# Nanobody variants against a putative DNA repair methyltransferase

The target was a putative methylated-DNA-[protein]-cysteine S-methyltransferase from the Terrabacteria group.

Target sequence: MTQSGSTSAPSTSLYQRFYEVVRRIPPGRVATYGQVARVAGYPGYARQVGYALFRLQGQNTDIPWQRVINAQGRISYSPFRLGYDDLQKALLQAEGIHFDAEGQVDLQQFGWDPGEA

Starting nanobody (numbered sequentially, not by an antibody scheme): QLQLQESGPGLVKPSETLSLTCTVSGGSINNRDYAWGWIRQPPGKGLEWIGHILYTGTTSYEPSLENRVTISVDTSKNQFSLKLSSVTAADTAVYYCARIDLKRYRYHRGQGTLVTVSS

The predicted pose of the binder on its target:
Amino acid sequence: MTQSGSTSAPSTSLYQRFYEVVRRIPPGRVATYGQVARVAGYPGYARQVGYALFRLQGQNTDIPWQRVINAQGRISYSPFRLGYDDLQKALLQAEGIHFDAEGQVDLQQFGWDPGEA
Amino acid sequence: QLQLQESGPGLVKPSETLSLTCTVSGGSINNRDYAWGWIRQPPGKGLEWIGHILYTGTTSYEPSLENRVTISVDTSKNQFSLKLSSVTAADTAVYYCARIDLKRYRYHRGQGTLVTVSS
Repeated sequence: MTQSGSTSAPSTSLYQRFYEVVRRIPPGRVATYGQVARVAGYPGYARQVGYALFRLQGQNTDIPWQRVINAQGRISYSPFRLGYDDLQKALLQAEGIHFDAEGQVDLQQFGWDPGEA
Repeated sequence: QLQLQESGPGLVKPSETLSLTCTVSGGSINNRDYAWGWIRQPPGKGLEWIGHILYTGTTSYEPSLENRVTISVDTSKNQFSLKLSSVTAADTAVYYCARIDLKRYRYHRGQGTLVTVSS
């Protein structure tokens, strides 16, 4: 019985699909984790989107991971992000995103519409 | 290689202005791909972004600080600076300057300098 080499995790191919959706989010717009999952053809995979984007933080990447926030319009803060929560806010502010006093983004104003040309 | 060096007084009295300078070497501060920022870490707390300045001169500040903070650039010296007015003990922290990479979505920070606000 021949063992194939190391297993290529489905998350690698799956993560690439999420990354391609995220690349489509223009500067100054945001999407939710659930929206990225749905647009990628994987409804219900919001958590997996989060894992895929977390892997990019600190990496030299051109994928605009900062443009993905939670369904409440907030950055998902975590001690495991080691300051990248605040970097995310800084990057979005540099793109013209406004955060209110509670740290929320108005998704009606700044939300990404993937059907918009 | 890029180096970011914070300089300024380590001790500031309450109600006075904290003033720090970041000297950038190994790269030009006048570069559209970067923003220049200040972050701090109060004792026992996480990192807090203070604000940044784009190569165009446009600034963005943390809302709770924006009435007390000024970030500016001196391109002739390849430096940028922080002024934080009306300091209290709550402003005691290690202060870091940072280069924000607007194309690669990461940052590089200096080694940090402790600023203590005390009588």

All structures and effects below were predicted by a model rather than measured, and real binding may differ.

## Variant 1

Methionine in place of Tyr105, in the binder's CDR3, was computed to be strongly unfavorable. The tyrosine had rested against target residues Asp62 through Gln66, plus Leu91; with methionine, no reliable complex was predicted. A narrow, flexible chain probably could not cover this patch as the broad ring had.

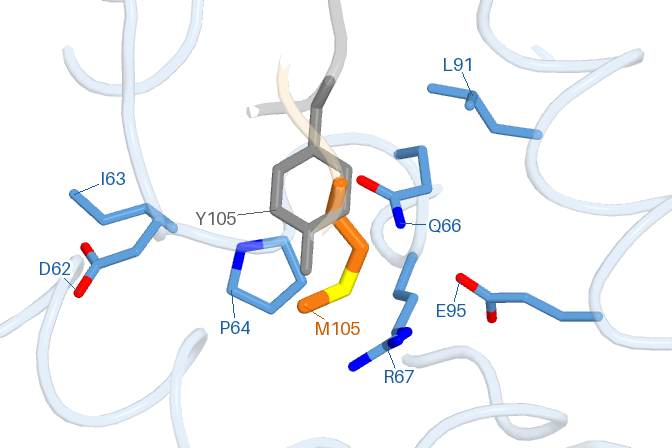
Methionine in place of Tyr105, with the old side chain gray, the new one orange and target residues, including Pro64, Gln66 and Leu91, blue. The close-ups each come from a single predicted structure, whose polar contacts are dashed; the discussion ignores those that don't recur across predictions.

## Variant 2

Asparagine in place of Ser60, in CDR2, was favored by the calculation. Serine had only grazed target Gln93, whereas asparagine settled against it. The longer side chain plausibly reached this helix better while remaining polar enough to suit a glutamine. This variant became the incumbent.

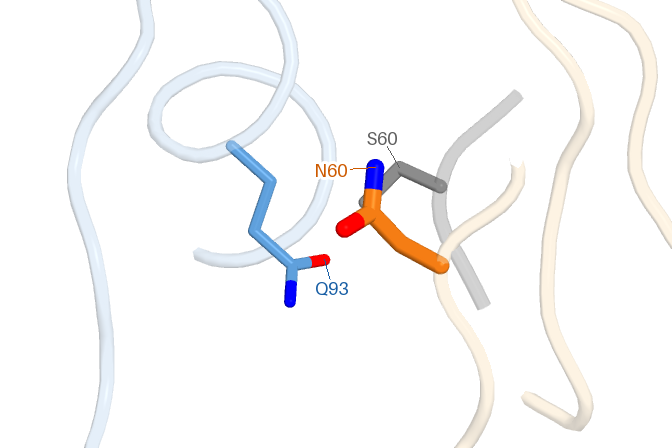
Asparagine in place of Ser60, beside target Gln93.

## Variant 3

With serine in place of Arg104, in CDR3, the predicted effect was strongly negative. Arginine had lain against the target's Asn60, a loop residue, and the variant could not be placed with confidence. Serine may have been too short to supply that contact surface.

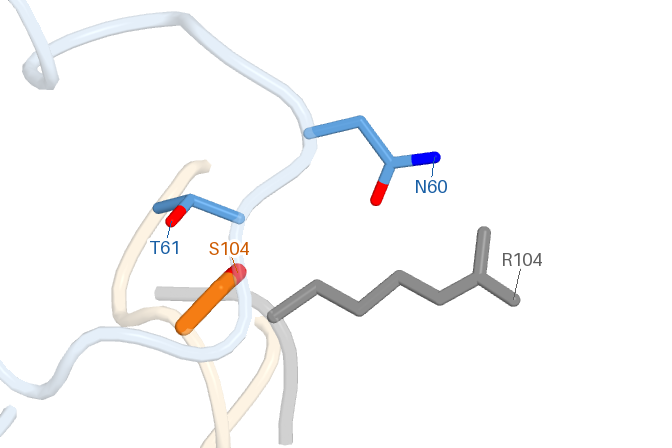
Serine in place of Arg104, overlaid on the earlier pose near target Asn60 and Thr61.

## Variant 4

Three CDR3 edits came together: isoleucine in place of Leu102, alanine in place of Tyr105 and lysine in place of Arg106. The variant was far inferior by the score and had no dependable binding mode. Leu102 and Arg106 had only brushed the target, so losing the extensive Tyr105 contacts was the likeliest cause, though it was not isolated.

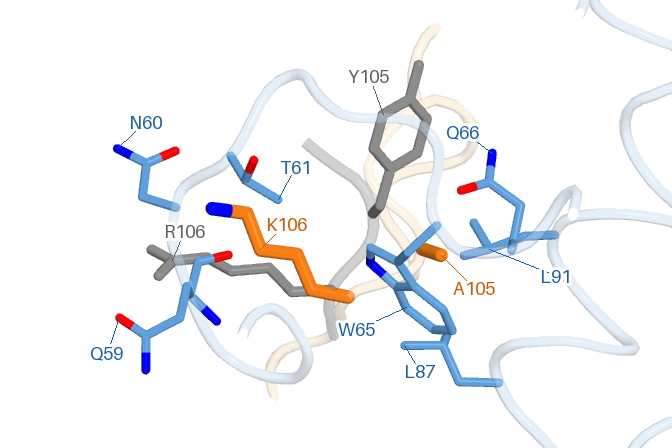
Alanine in place of Tyr105 and lysine in place of Arg106, overlaid on the earlier pose near target Asn60, Trp65 and Leu91.

## Variant 5

Methionine in place of Leu54 (CDR2), with leucine in place of Asp101 and threonine in place of Arg104 (both CDR3), was expected to reduce affinity greatly. Leu54 had contacted target Ala94, Asp101 had skimmed target Leu91, and Arg104 had met target Asn60. No convincing complex remained, and the edits' effects could not be separated.

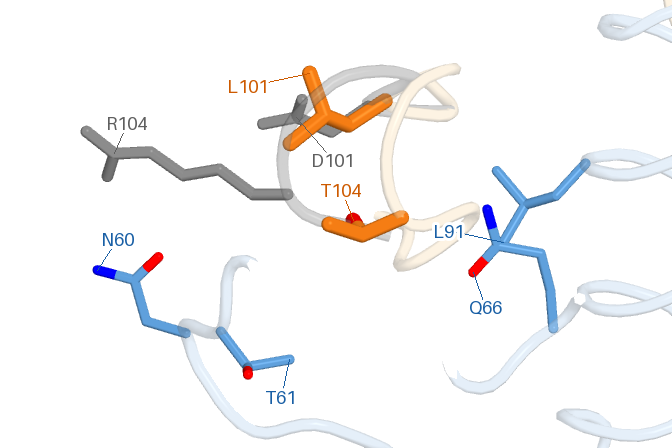
Threonine in place of Arg104 and leucine in place of Asp101, overlaid on the earlier pose near target Asn60, Thr61 and Leu91.

## Variant 6

Valine in place of Ile29 (CDR1), tyrosine in place of Leu54 and threonine in place of Arg106 were together heavily disfavored by the calculation. Ile29 had made no steady target contact and Arg106 only faint ones, while Leu54 had sat against target Ala94. The binder's placement became uncertain. A bulky ring beside that alanine was one possible cause, untested alone.

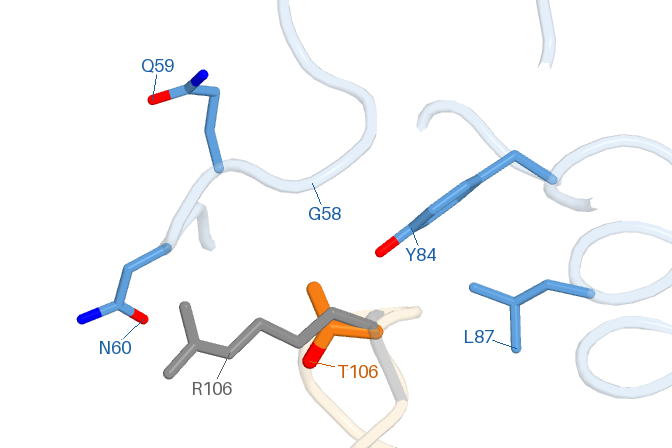
Threonine in place of Arg106, overlaid on the earlier pose near target Gln59, Asn60 and Tyr84.

## Variant 7

Arginine in place of His52, in CDR2, had a large negative predicted effect. Histidine had leaned on Ala90 in a target helix; with arginine, the model found no clear arrangement. A long, charged chain seemed a poor match for that small nonpolar contact.

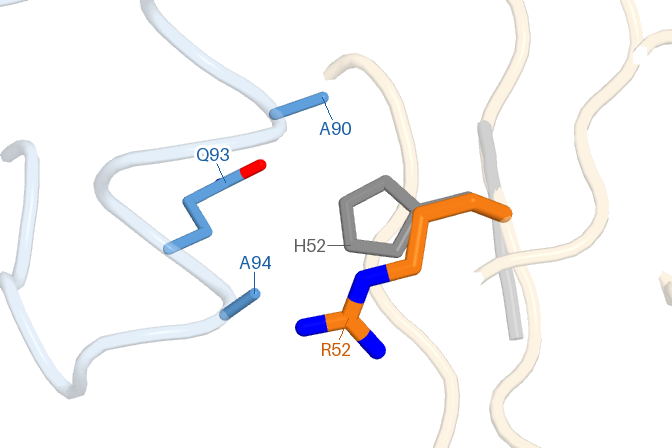
Arginine in place of His52, overlaid on the earlier pose near target Ala90, Gln93 and Ala94.

## Variant 8

Leucine in place of the binder's Asn60 was far inferior to the incumbent by the score. The contact with target Gln93 gave way to an unreliable complex. Leucine resembles asparagine in size but lacks its amide, which suggested that polarity mattered beside the glutamine.

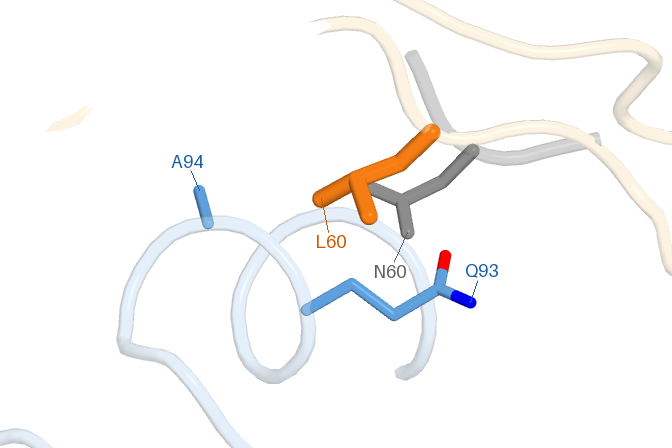
Leucine in place of binder Asn60, near target Gln93 and Ala94.

## Variant 9

Serine in place of Arg106 was expected to enhance affinity. Arginine had only skimmed target Gly58, Gln59, Asn60, Tyr84 and Leu87, whereas serine hydrogen-bonded to target Asn60. Binder Arg104 also gained a backbone-to-backbone hydrogen bond with target Thr61, and binder Tyr105 now met that threonine too. A small polar residue apparently let CDR3 sit closer to the target loop. The new incumbent carried Asn60 and Ser106.

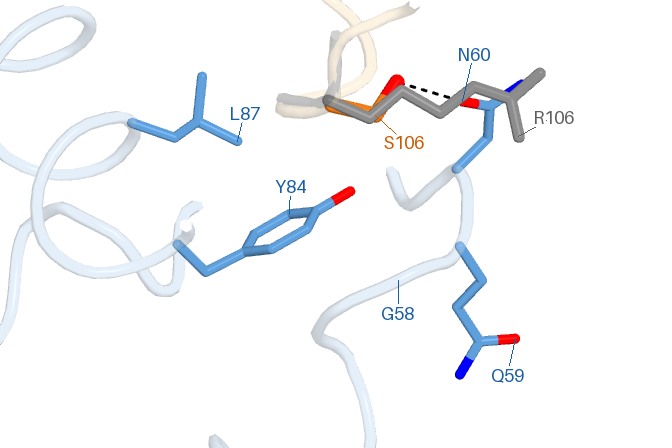
Serine in place of Arg106, near target Gln59, Asn60 and Tyr84.

## Variant 10

Glycine in place of Arg104 was computed to be highly unfavorable. Arginine had contacted target Asn60 and bonded through its backbone to target Thr61. Glycine could in principle keep that bond, yet no trustworthy complex emerged, pointing to the lost side chain or added loop flexibility.

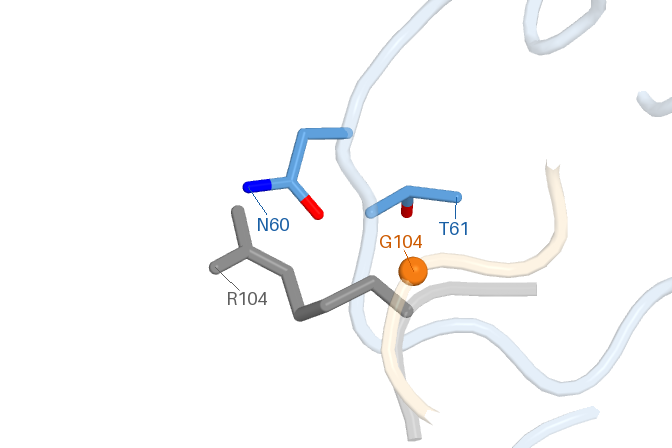
Glycine in place of Arg104, near target Asn60 and Thr61.

## Variant 11

For isoleucine in place of Ser106, the predicted effect was sharply negative. Serine had hydrogen-bonded to target Asn60, which an isoleucine side chain cannot do, and the variant had no well-defined placement. Branched nonpolar bulk probably suited this polar loop poorly.

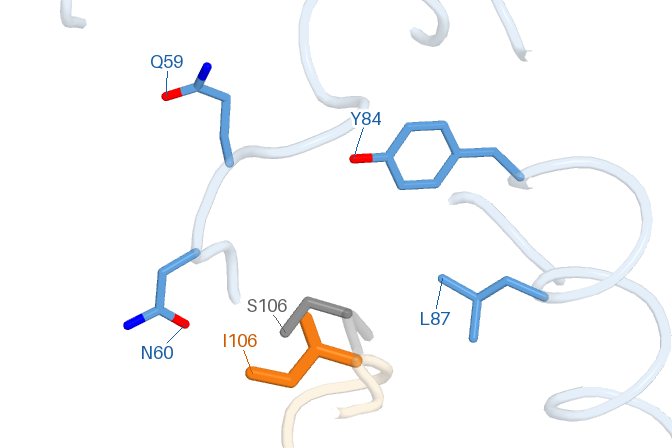
Isoleucine in place of Ser106, near target Gln59, Asn60 and Tyr84.

## Variant 12

Asparagine in place of Lys103, threonine in place of Arg104 and valine in place of Tyr105 were jointly expected to reduce affinity severely. Lys103 had scarcely reached target Thr61, but the other two had covered target Asn60 through Gln66, with backbone hydrogen bonds to Thr61 and Trp65. No credible complex was predicted, consistent with the earlier single edits at 104 and 105.

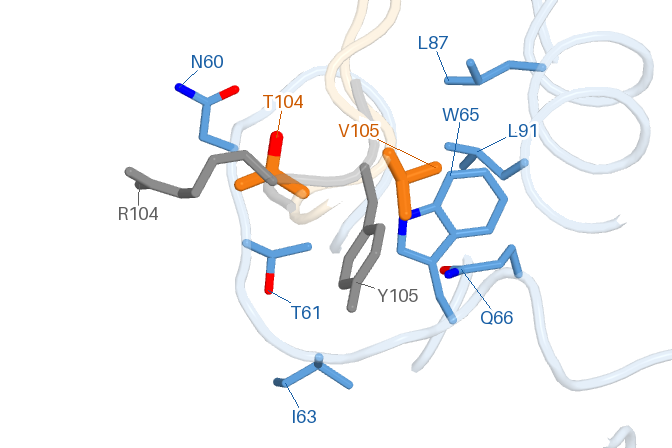
Valine in place of Tyr105 and threonine in place of Arg104, overlaid on the earlier pose near target Asn60, Thr61 and Trp65.

## Variant 13

This variant combined isoleucine in place of Leu54, histidine in place of binder Asn60 and tyrosine in place of Arg104. The calculation strongly disfavored it. The replaced residues had contacted target Ala94, Gln93 and the Asn60–Thr61 segment, respectively, and the new interface was uncertain. Losing Arg104 may have sufficed, but the other edits could have contributed.

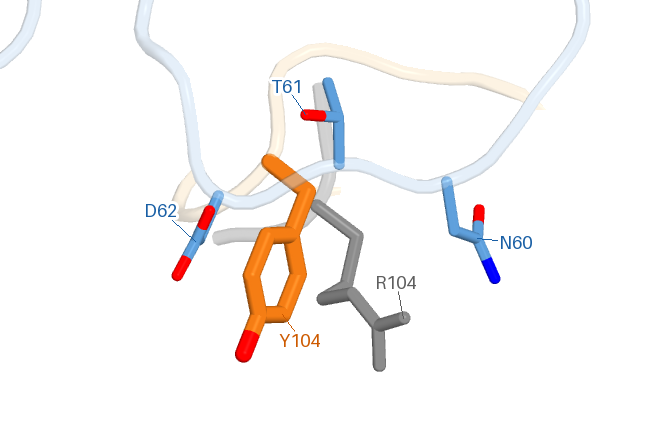
Tyrosine in place of Arg104, overlaid on the earlier pose near target Asn60, Thr61 and Asp62.

## Variant 14

Lysine in place of His52 was computed to be very unfavorable. In the incumbent, histidine had fitted against target Ala90 and Gln93; lysine left the binding mode unresolved. As with arginine, a flexible cation seemed unable to stand in for the compact ring.

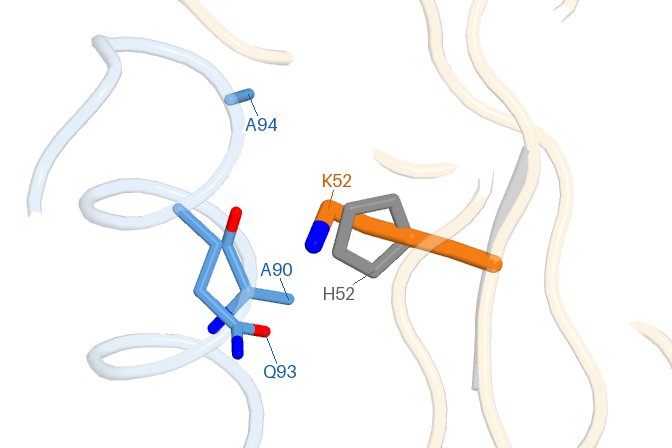
Lysine in place of His52, overlaid on the earlier pose near target Ala90, Gln93 and Ala94.

## Variant 15

Phenylalanine in place of Tyr107, in CDR3, was far inferior by the score. Tyrosine had rested on target Tyr84 and Leu87, and removing just its hydroxyl left no reliable complex. No hydrogen bond had been seen for that group, so the contacts did not explain the result.

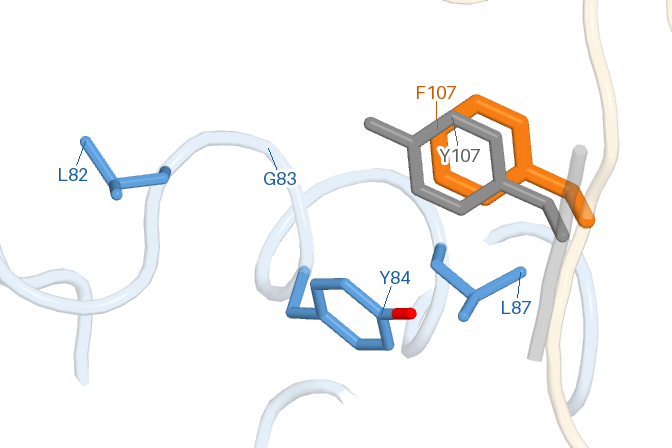
Phenylalanine in place of Tyr107, near target Leu82, Gly83, Tyr84 and Leu87.

## Variant 16

Valine in place of Ile29, tyrosine in place of binder Asn60 and asparagine in place of Ser106 together had a positive predicted effect. Position 29 still made no steady target contact, and Tyr60 maintained the contact with target Gln93. Asn106 kept the hydrogen bond to target Asn60, added one to target Tyr84 and lay against target Gln59. Binder His52 exchanged its packing against target Gln93 for a hydrogen bond.

The amide at 106 may have helped by bridging the target's loop and helix, although no edit could be credited alone. All three passed into the incumbent.

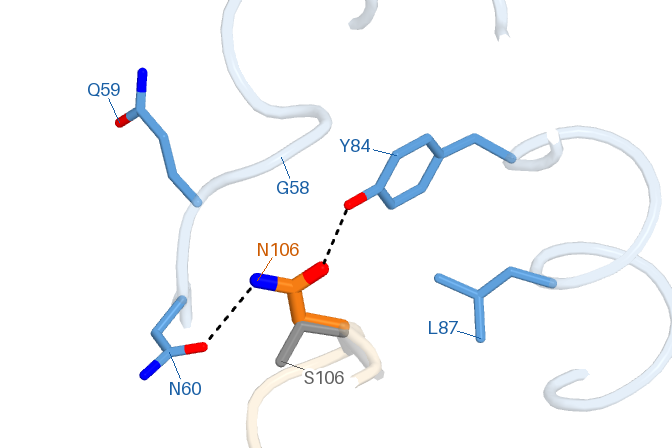
Asparagine in place of Ser106, near target Gln59, Asn60 and Tyr84.

## Final design

Variant 16 was the best overall, and far superior to the start by the score. It differed from the start at Val29, Tyr60 and Asn106, and its interface was predicted with confidence.

Final sequence: QLQLQESGPGLVKPSETLSLTCTVSGGSVNNRDYAWGWIRQPPGKGLEWIGHILYTGTTYYEPSLENRVTISVDTSKNQFSLKLSSVTAADTAVYYCARIDLKRYNYHRGQGTLVTVSS

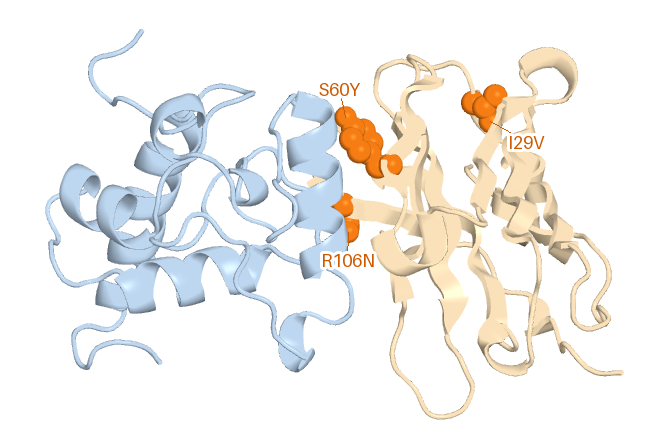
The whole final complex, with the target pale blue, the binder pale orange and side chains that differ from the start as orange spheres.

## What the target wanted from a binder

The predictions favored a CDR3 spanning the target's Gln59–Gln66 stretch and the neighboring helix. Binder Tyr105 made the widest contact, including final hydrogen bonds to target Trp65 and Arg67. Beside it, the model preferred a long arginine at 104, a short hydrogen-bonding residue at 106 (serine or asparagine; threonine was never tested alone) and tyrosine, with its hydroxyl, at 107.

Along the target helix from Asp86 to Ala94, binder Trp49, Leu54, Ile100 and Leu102 supplied nonpolar packing. There the predictions favored the compact histidine at 52 and, at binder position 60, a side chain with a polar group and enough reach to meet target Gln93.

The edits to avoid, by these predictions, were long cations at 52, leucine at 60, isoleucine or arginine at 106, very small residues at 104, and replacement of Tyr105 or Tyr107.